Designing a minibinder against MoeB

The target was the molybdopterin biosynthesis protein MoeB from unclassified Syntrophaceae, possibly just one domain of it.

Target sequence: MRISAADVYQSVKEGKATLVCAYKQEEICRSMWIDGAVSLSEFESRLPGPAKDHAIIFYCGSGVVAARIAGTYLNRGYTNIKVLDGGIAAWKKAGYSLAGEK

The starting binder, 88 residues long: MKKYFYIVEVLASKEIYEKHKDFFSPENGYYAFQQVFTADAKNKKELEKVGKKNAKKFLKENGIDIDLDDIVVIAVSEKLYEKLKKEQ

The two are predicted to dock like this:
């Protein structure tokens, strides 16, 4: 399921969802860091800790990598998986900043 | 000027994908072009502009017209570039 930049911003601000940068190569995430996000490796180090219905939002540059990673978690029985629709491109179009750009 | 290594990510509509299957891979409801490139630029901010322009030109030369705002440019190290280049 895809989620808008505005809804991602609100869900993270309210502490209701875990925001995950979906790239396995963490170097890539450092150029597009959303404030409050965790890396994929950090998120995976917490497994199986979060409940299967915990809200998890994946993001990447465009949404492609996030959708692939989201699919693997859906196959593992997670029921509340979302993808930032349009990735960082949509995030910037919506007027939101990345970490270190303020 | 510095030499940069970067990833381009572009999403296509289903219609564009159907006409250009050599350029886009289907991934869970997305149709993605992902390739690595090099370019000279003054800094990372200027790299984003140069990378988007070069990607748009490259795609346009192949009949694919994508808005600059839909092109994602991601600076990476030379080491990561070489790894990804081998995987292409």
């Amino acid at each position: 399921m895809r989620i808008s930049a505005a809804d991602v911003y609100q869900s993270v601000k309210e502490g209701k969802a875990t925001l995950v940068c979906a790239y396995k190569q963490e170097e890539i995430c450092r150029s597009m860091w959303i404030d409050g996000a965790v890396s994929l490796s950090e998120f995976e180090s917490r497994l199986p800790g979060p409940a299967k219905d915990h809200a998890i939002i994946f993001y990447c540059g465009s949404g492609v990598v996030a959708a692939r990673i989201a699919g693997t978690y859906l196959n593992r029985g997670y029921t509340n998986i979302k993808v930032l629709d349009g990735g960082i491109a949509a995030w910037k179009k919506a007027g939101y900043s990345l970490a270190g750009e303020k | 000027m510095k030499k940069y290594f970067y990833i381009v990510e572009v999403l296509a509509s289903k219609e564009i994908y159907e006409k250009h299957k050599d350029f886009f891979s289907p991934e869970n409801g997305y149709y993605a072009f992902q390739q690595v490139f090099t370019a000279d630029a003054k800094n990372k901010k200027e790299l984003e502009k140069v990378g988007k322009k070069n990607a748009k030109k490259f795609l346009k030369e192949n009949g694919i017209d994508i808005d600059l705002d839909d092109i994602v440019v991601i600076a990476v190290s030379e080491k990561l570039y070489e790894k990804l280049k081998k995987e292409q």

The site centred on the target's loop from C60 to G63 and the following helix, bearing V64, A67 and R68. Binder strands covered this centre, while other contacts reached target patches around I28 and K93. All structures and shifts in binding came from computation, not measurement. Each new design was built on, and compared with, the best so far, called the working design.

1. The pair E9L and D70K was flagged as probably far looser than the start. Binder E9 had hydrogen-bonded to target Y23 and S62, and binder D70 had formed a salt bridge with target K93. Leucine cannot make those bonds, and lysine reverses the charge. Either could have hurt, but no reliable pose emerged.

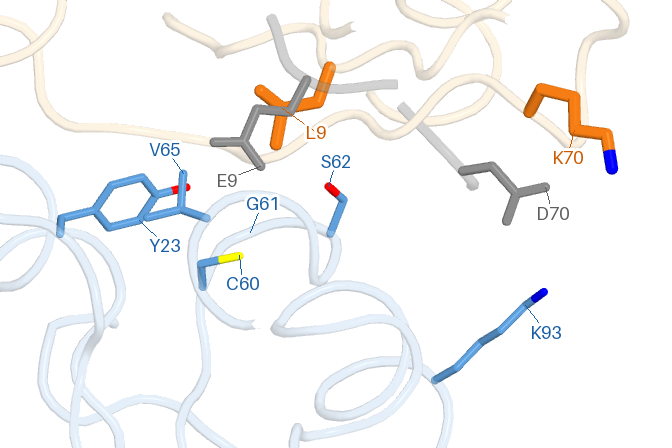
E9L and D70K, with old side chains in gray, new ones in orange, and target residues including Y23, S62 and K93 in blue. Dashes in these pictures mark polar contacts in a single prediction; only those that persist from model to model count as bonds in the text.

2. Swapped into the working design, E9Q and D70V impaired predicted binding. Glutamine can still hydrogen-bond, but lacks the charge that may have strengthened the bonds to target Y23 and S62, while valine cannot pair with target K93. The binder's placement was uncertain, and the two effects could not be separated.

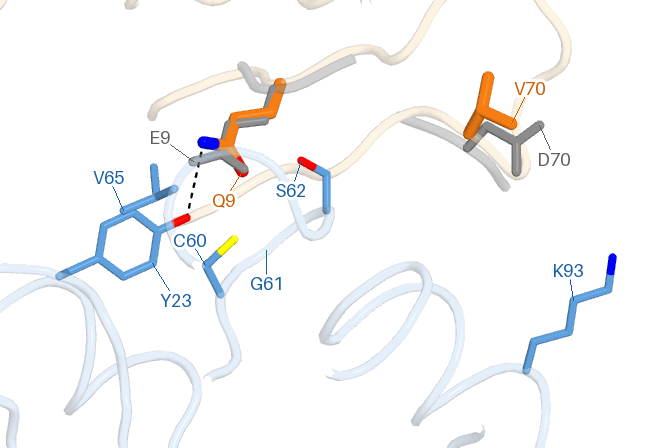
E9Q and D70V with target Y23, S62 and K93.

3. The prediction for E9W with Y30W read strongly affinity-reducing. Binder Y30 had rested against target R2, G63, V64 and A67, close to the loop held by binder E9. Tryptophan may have been too bulky at either position, though there was no dependable structure to check.

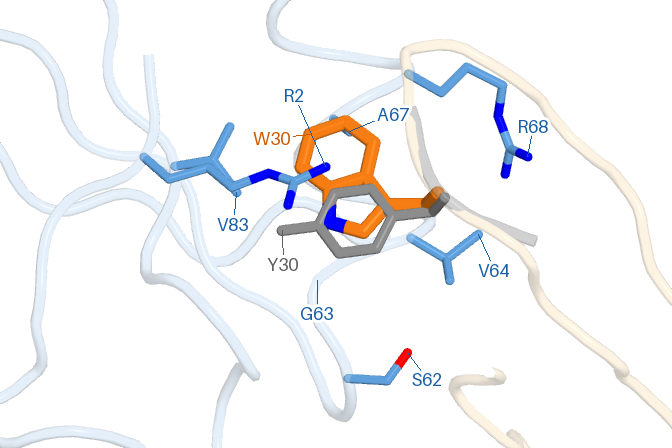
Y30W laid onto the earlier design's pose, near target R2, V64 and A67.

4. Y30A with Q34K was expected to weaken binding. Alanine removed the ring covering target G63, V64 and A67, whereas binder Q34 had only grazed target V64 and V65. Lost packing was a plausible cause, but the pose was unresolved and the new lysine could also have mattered.

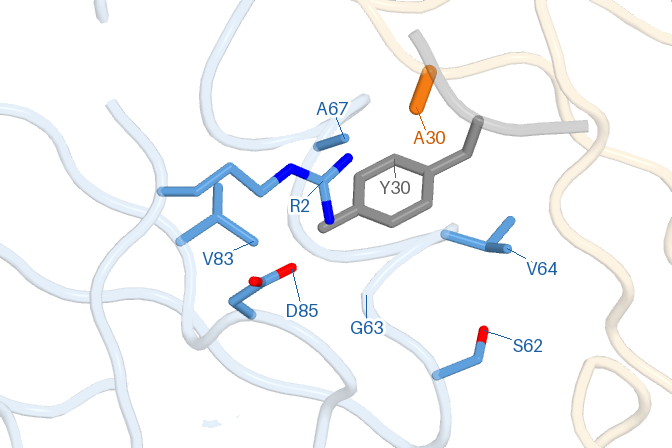
Y30A beside target R2, G63, V64 and A67.

5. N28R with D70N was predicted to strengthen binding. The longer arginine kept the contact with target A67 and reached G71. Binder N70 gave up the salt bridge to target K93, which binder D69 took over. Binder Y30 gained a hydrogen bond to the target's G86 backbone, although binder E48 lost its bridge to target K92. Either change could have driven the gain, and both entered the working design.

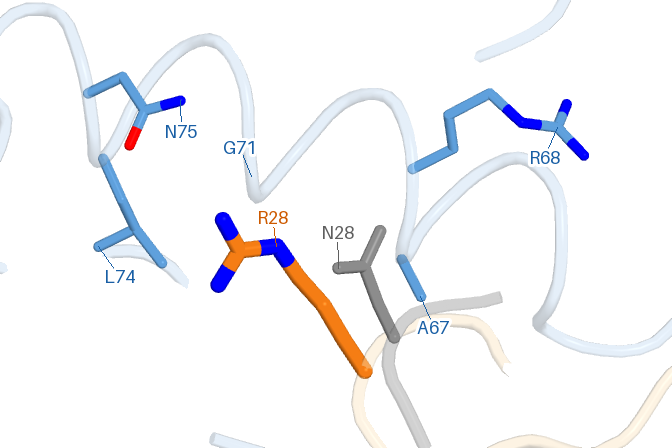
N28R with target A67, R68 and G71.

6. L80F came out as probably much looser than the working design. On the binder's third helix, leucine had nestled against target Q25, E27 and I28. The variant had no convincing pose, perhaps because a rigid ring could not fit where the smaller leucine had.

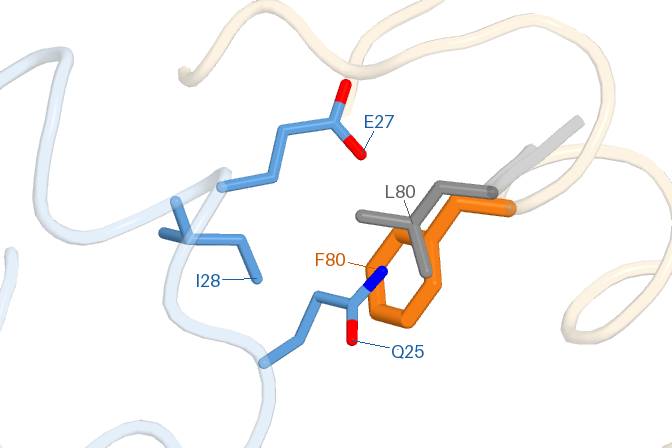
L80F against target Q25, E27 and I28.

7. Introducing Y30N sharply impaired modelled binding. Tyrosine had supplied broad packing and hydrogen bonds to target D85 and G86, but asparagine made no lasting contact. The binder shifted, and its R28 left target A67 and G71, suggesting that the ring had helped seat the neighbouring loop.

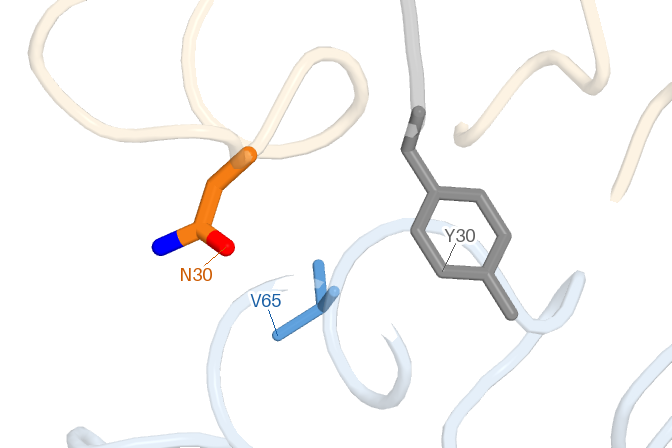
Y30N near target V65, with the old binder laid onto the new pose.

8. The computed verdict on Y30F was roughly affinity-neutral. Phenylalanine lost the hydrogen bonds to target D85 and G86, but still lay against R2, G63, V64 and A67, and added V83. The ring apparently mattered more than the hydroxyl. The working design kept its tyrosine.

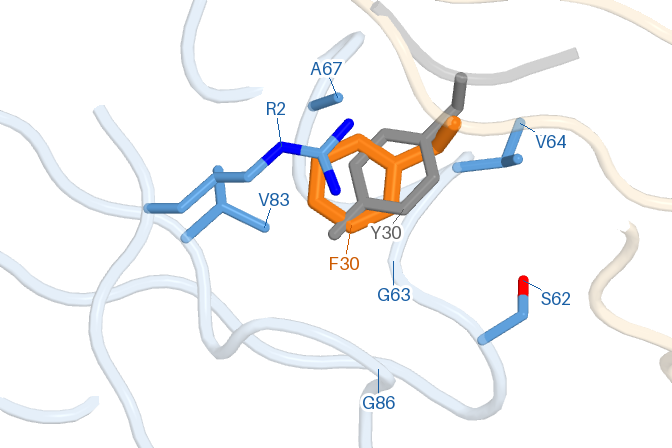
Y30F among target R2, V64, A67, V83 and G86.

9. Y30H with A32I was expected to weaken binding greatly. Both positions, on the binder's third strand, had touched target V64. A smaller, more polar ring may have suited that surface poorly, or isoleucine may have crowded it. No trustworthy pose distinguished these possibilities.

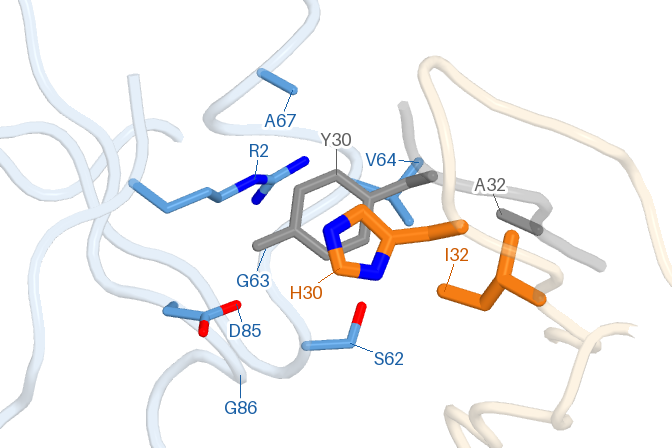
Y30H and A32I with target G63, V64 and A67.

10. In the calculations, L11N weakened binding severely. Asparagine, on the binder's first strand, still touched target S62 as leucine had, but the pose moved and binder R28 lost target A67 and G71. One inference was that this spot preferred a nonpolar group, since an amide is costly to bury without hydrogen-bond partners.

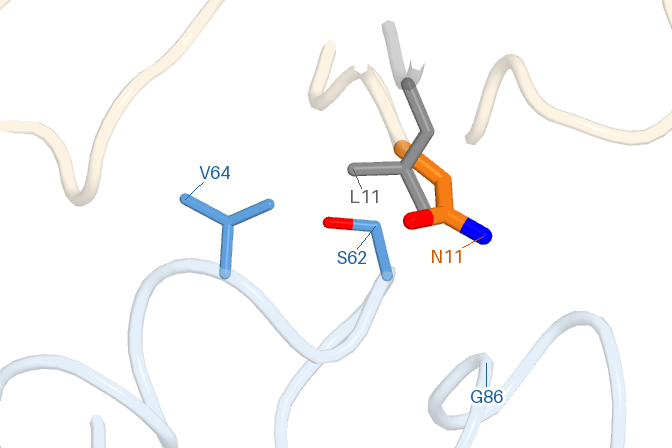
L11N beside target S62, V64 and G86.

11. E9R with V72I was flagged as probably far looser. Arginine put a long, positive side chain where glutamate had bonded to target Y23 and S62. Isoleucine enlarged a residue already against target G61 and S62. Both could have disturbed the fit at this loop, and the binder could not be placed with confidence.

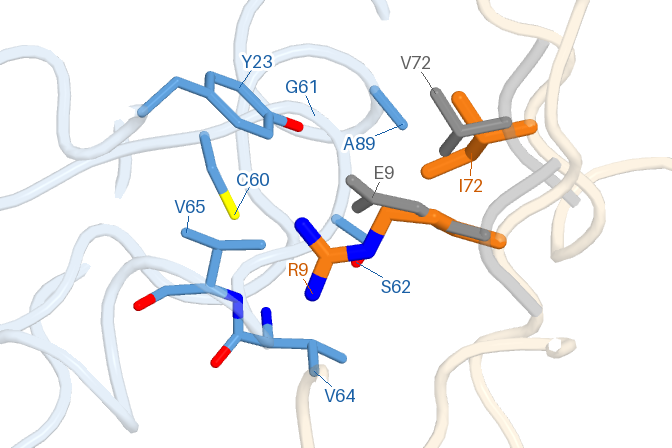
E9R and V72I laid onto the earlier design's pose, near target Y23, G61 and S62.

12. Placed in the working design, L80Y badly impaired predicted binding. Leucine's fit against target Q25, E27 and I28 gave way to an uncertain pose. Tyrosine thus fared like phenylalanine, pointing to ring size or shape as the likely problem.

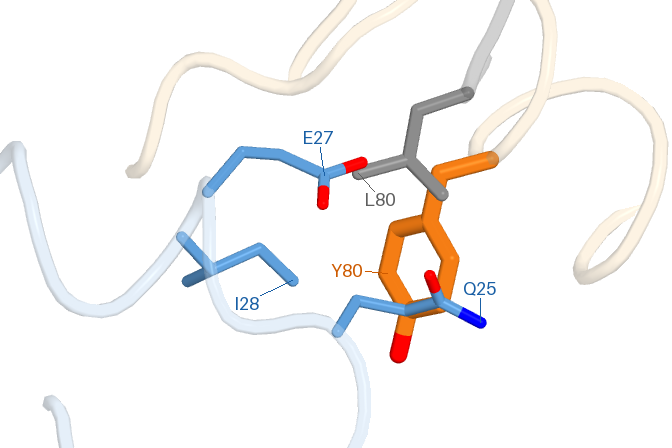
L80Y with target Q25, E27 and I28.

13. The forecast for E9M with E27N was strongly affinity-reducing. Methionine could not reproduce the hydrogen bonds to target Y23 and S62, and replacing binder E27 removed the charge paired with target R68. No clear pose remained, and either loss might have been responsible.

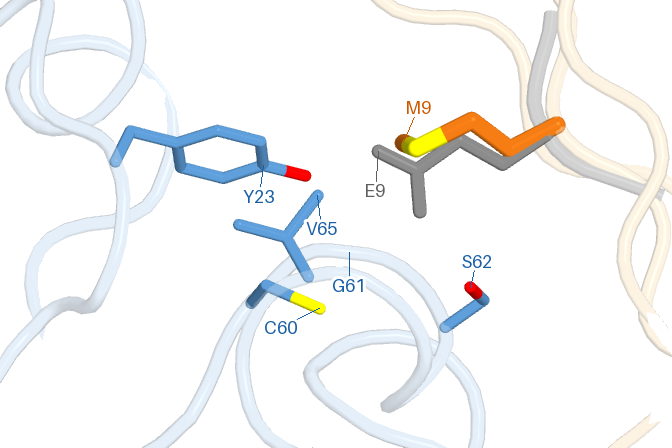
E9M laid onto the earlier design's pose, beside target Y23 and S62.

14. V72I with L84S was expected to weaken binding. Isoleucine retained valine's contacts with target G61 and S62, while serine lost leucine's faint touch on target Q25. Elsewhere, binder I7 lost contact with target I28 as binder I74 regained it. These small rearrangements did not clearly explain the decline.

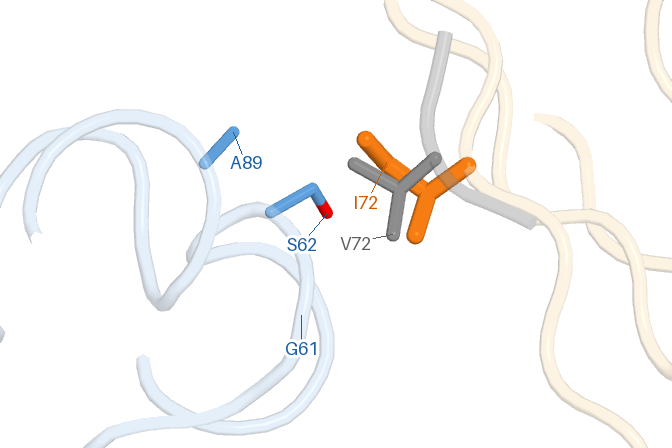
V72I near target G61, S62 and A89.

15. S25I with Y30F was predicted to strengthen binding. Binder S25 had made no stable contact, whereas isoleucine brushed target V64 and R68. Phenylalanine kept the ring's packing and extended it to target V83 and D85, and binder E48 regained its bridge to target K92. Since Y30F alone had been about neutral, S25I probably supplied the gain, by itself or in concert with it. Both were carried forward.

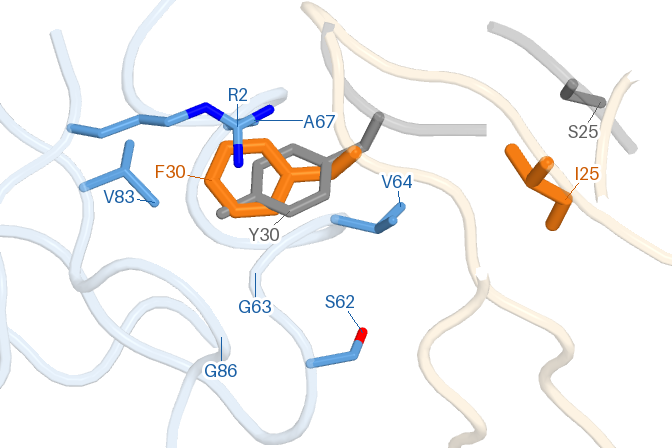
Y30F and S25I with target R2, V64, A67 and V83.

16. K83T registered as probably indistinguishable from the working design. This lysine on the binder's third helix had only skimmed target Q25, and threonine made no persistent contact, so there was presumably little to lose. The change was not kept.

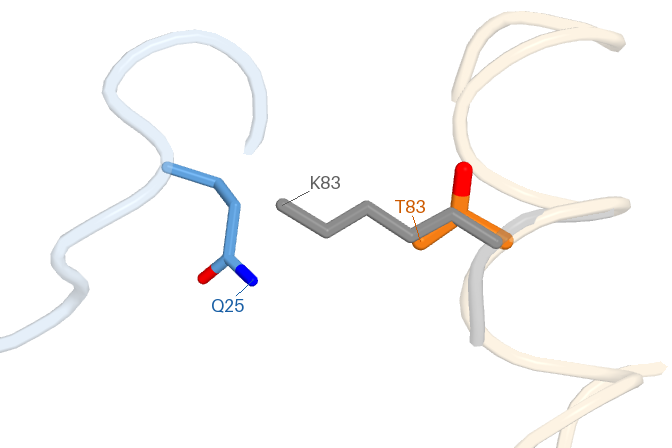
K83T beside target Q25.

17. Swapping in F30L impaired computed binding. Leucine still met target R2, G63 and V64, but no longer reached A67, V83 or D85. Hydrophobic character alone seemed insufficient without the ring's broad face, and phenylalanine stayed.

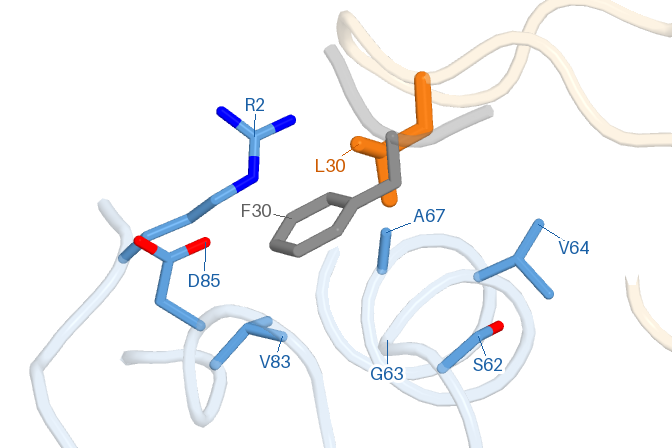
F30L among target R2, V64, A67, V83 and D85.

18. The prediction for L11V was strongly affinity-enhancing. Leucine had by now been only lightly touching target S62 and G86, and valine settled against both. Binder E9 also gained packing with target G61 and S62, and binder I25 with target V64. A compact, branched residue well suited to strands may have let the surfaces close together. The change was kept.

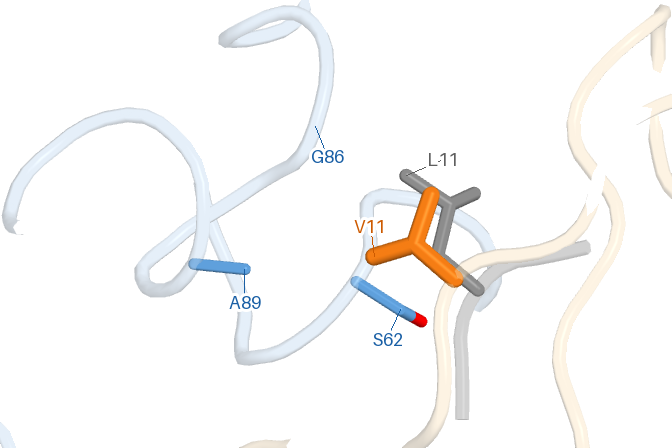
L11V with target S62, G86 and A89.

The best design overall combined L11V, S25I, N28R, Y30F and D70N. It had a confidently modelled interface and was predicted to bind far better than the start.

Final sequence: MKKYFYIVEVVASKEIYEKHKDFFIPERGFYAFQQVFTADAKNKKELEKVGKKNAKKFLKENGIDIDLDNIVVIAVSEKLYEKLKKEQ

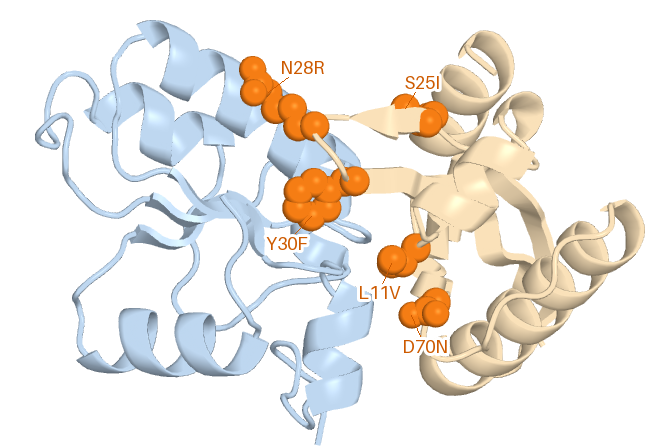
The whole final complex, with the target in pale blue, the binder in pale orange, and side chains that differ from the start as orange spheres.

So what did this target want? At its central loop, the predictions favored a compact, nonpolar valine at binder position 11, beside a glutamate at 9 that hydrogen-bonded to target Y23 and S62. Every design replacing that glutamate fared worse, although each also carried a second change. Over target R2, G63, V64 and A67, they favored phenylalanine or tyrosine at binder position 30, and against target Q25, E27 and I28, leucine at binder position 80.

Along the target helix bearing V64 and R68, the preferred binder offered isoleucine at 25, a salt-bridging glutamate at 27 and a long arginine at 28, though that evidence came from paired changes. The charges at binder positions 70 and 83 appeared dispensable. The clearest things to avoid, by these predictions, were aromatic rings at binder position 80, a polar amide at 11, and smaller side chains lacking a ring at 30.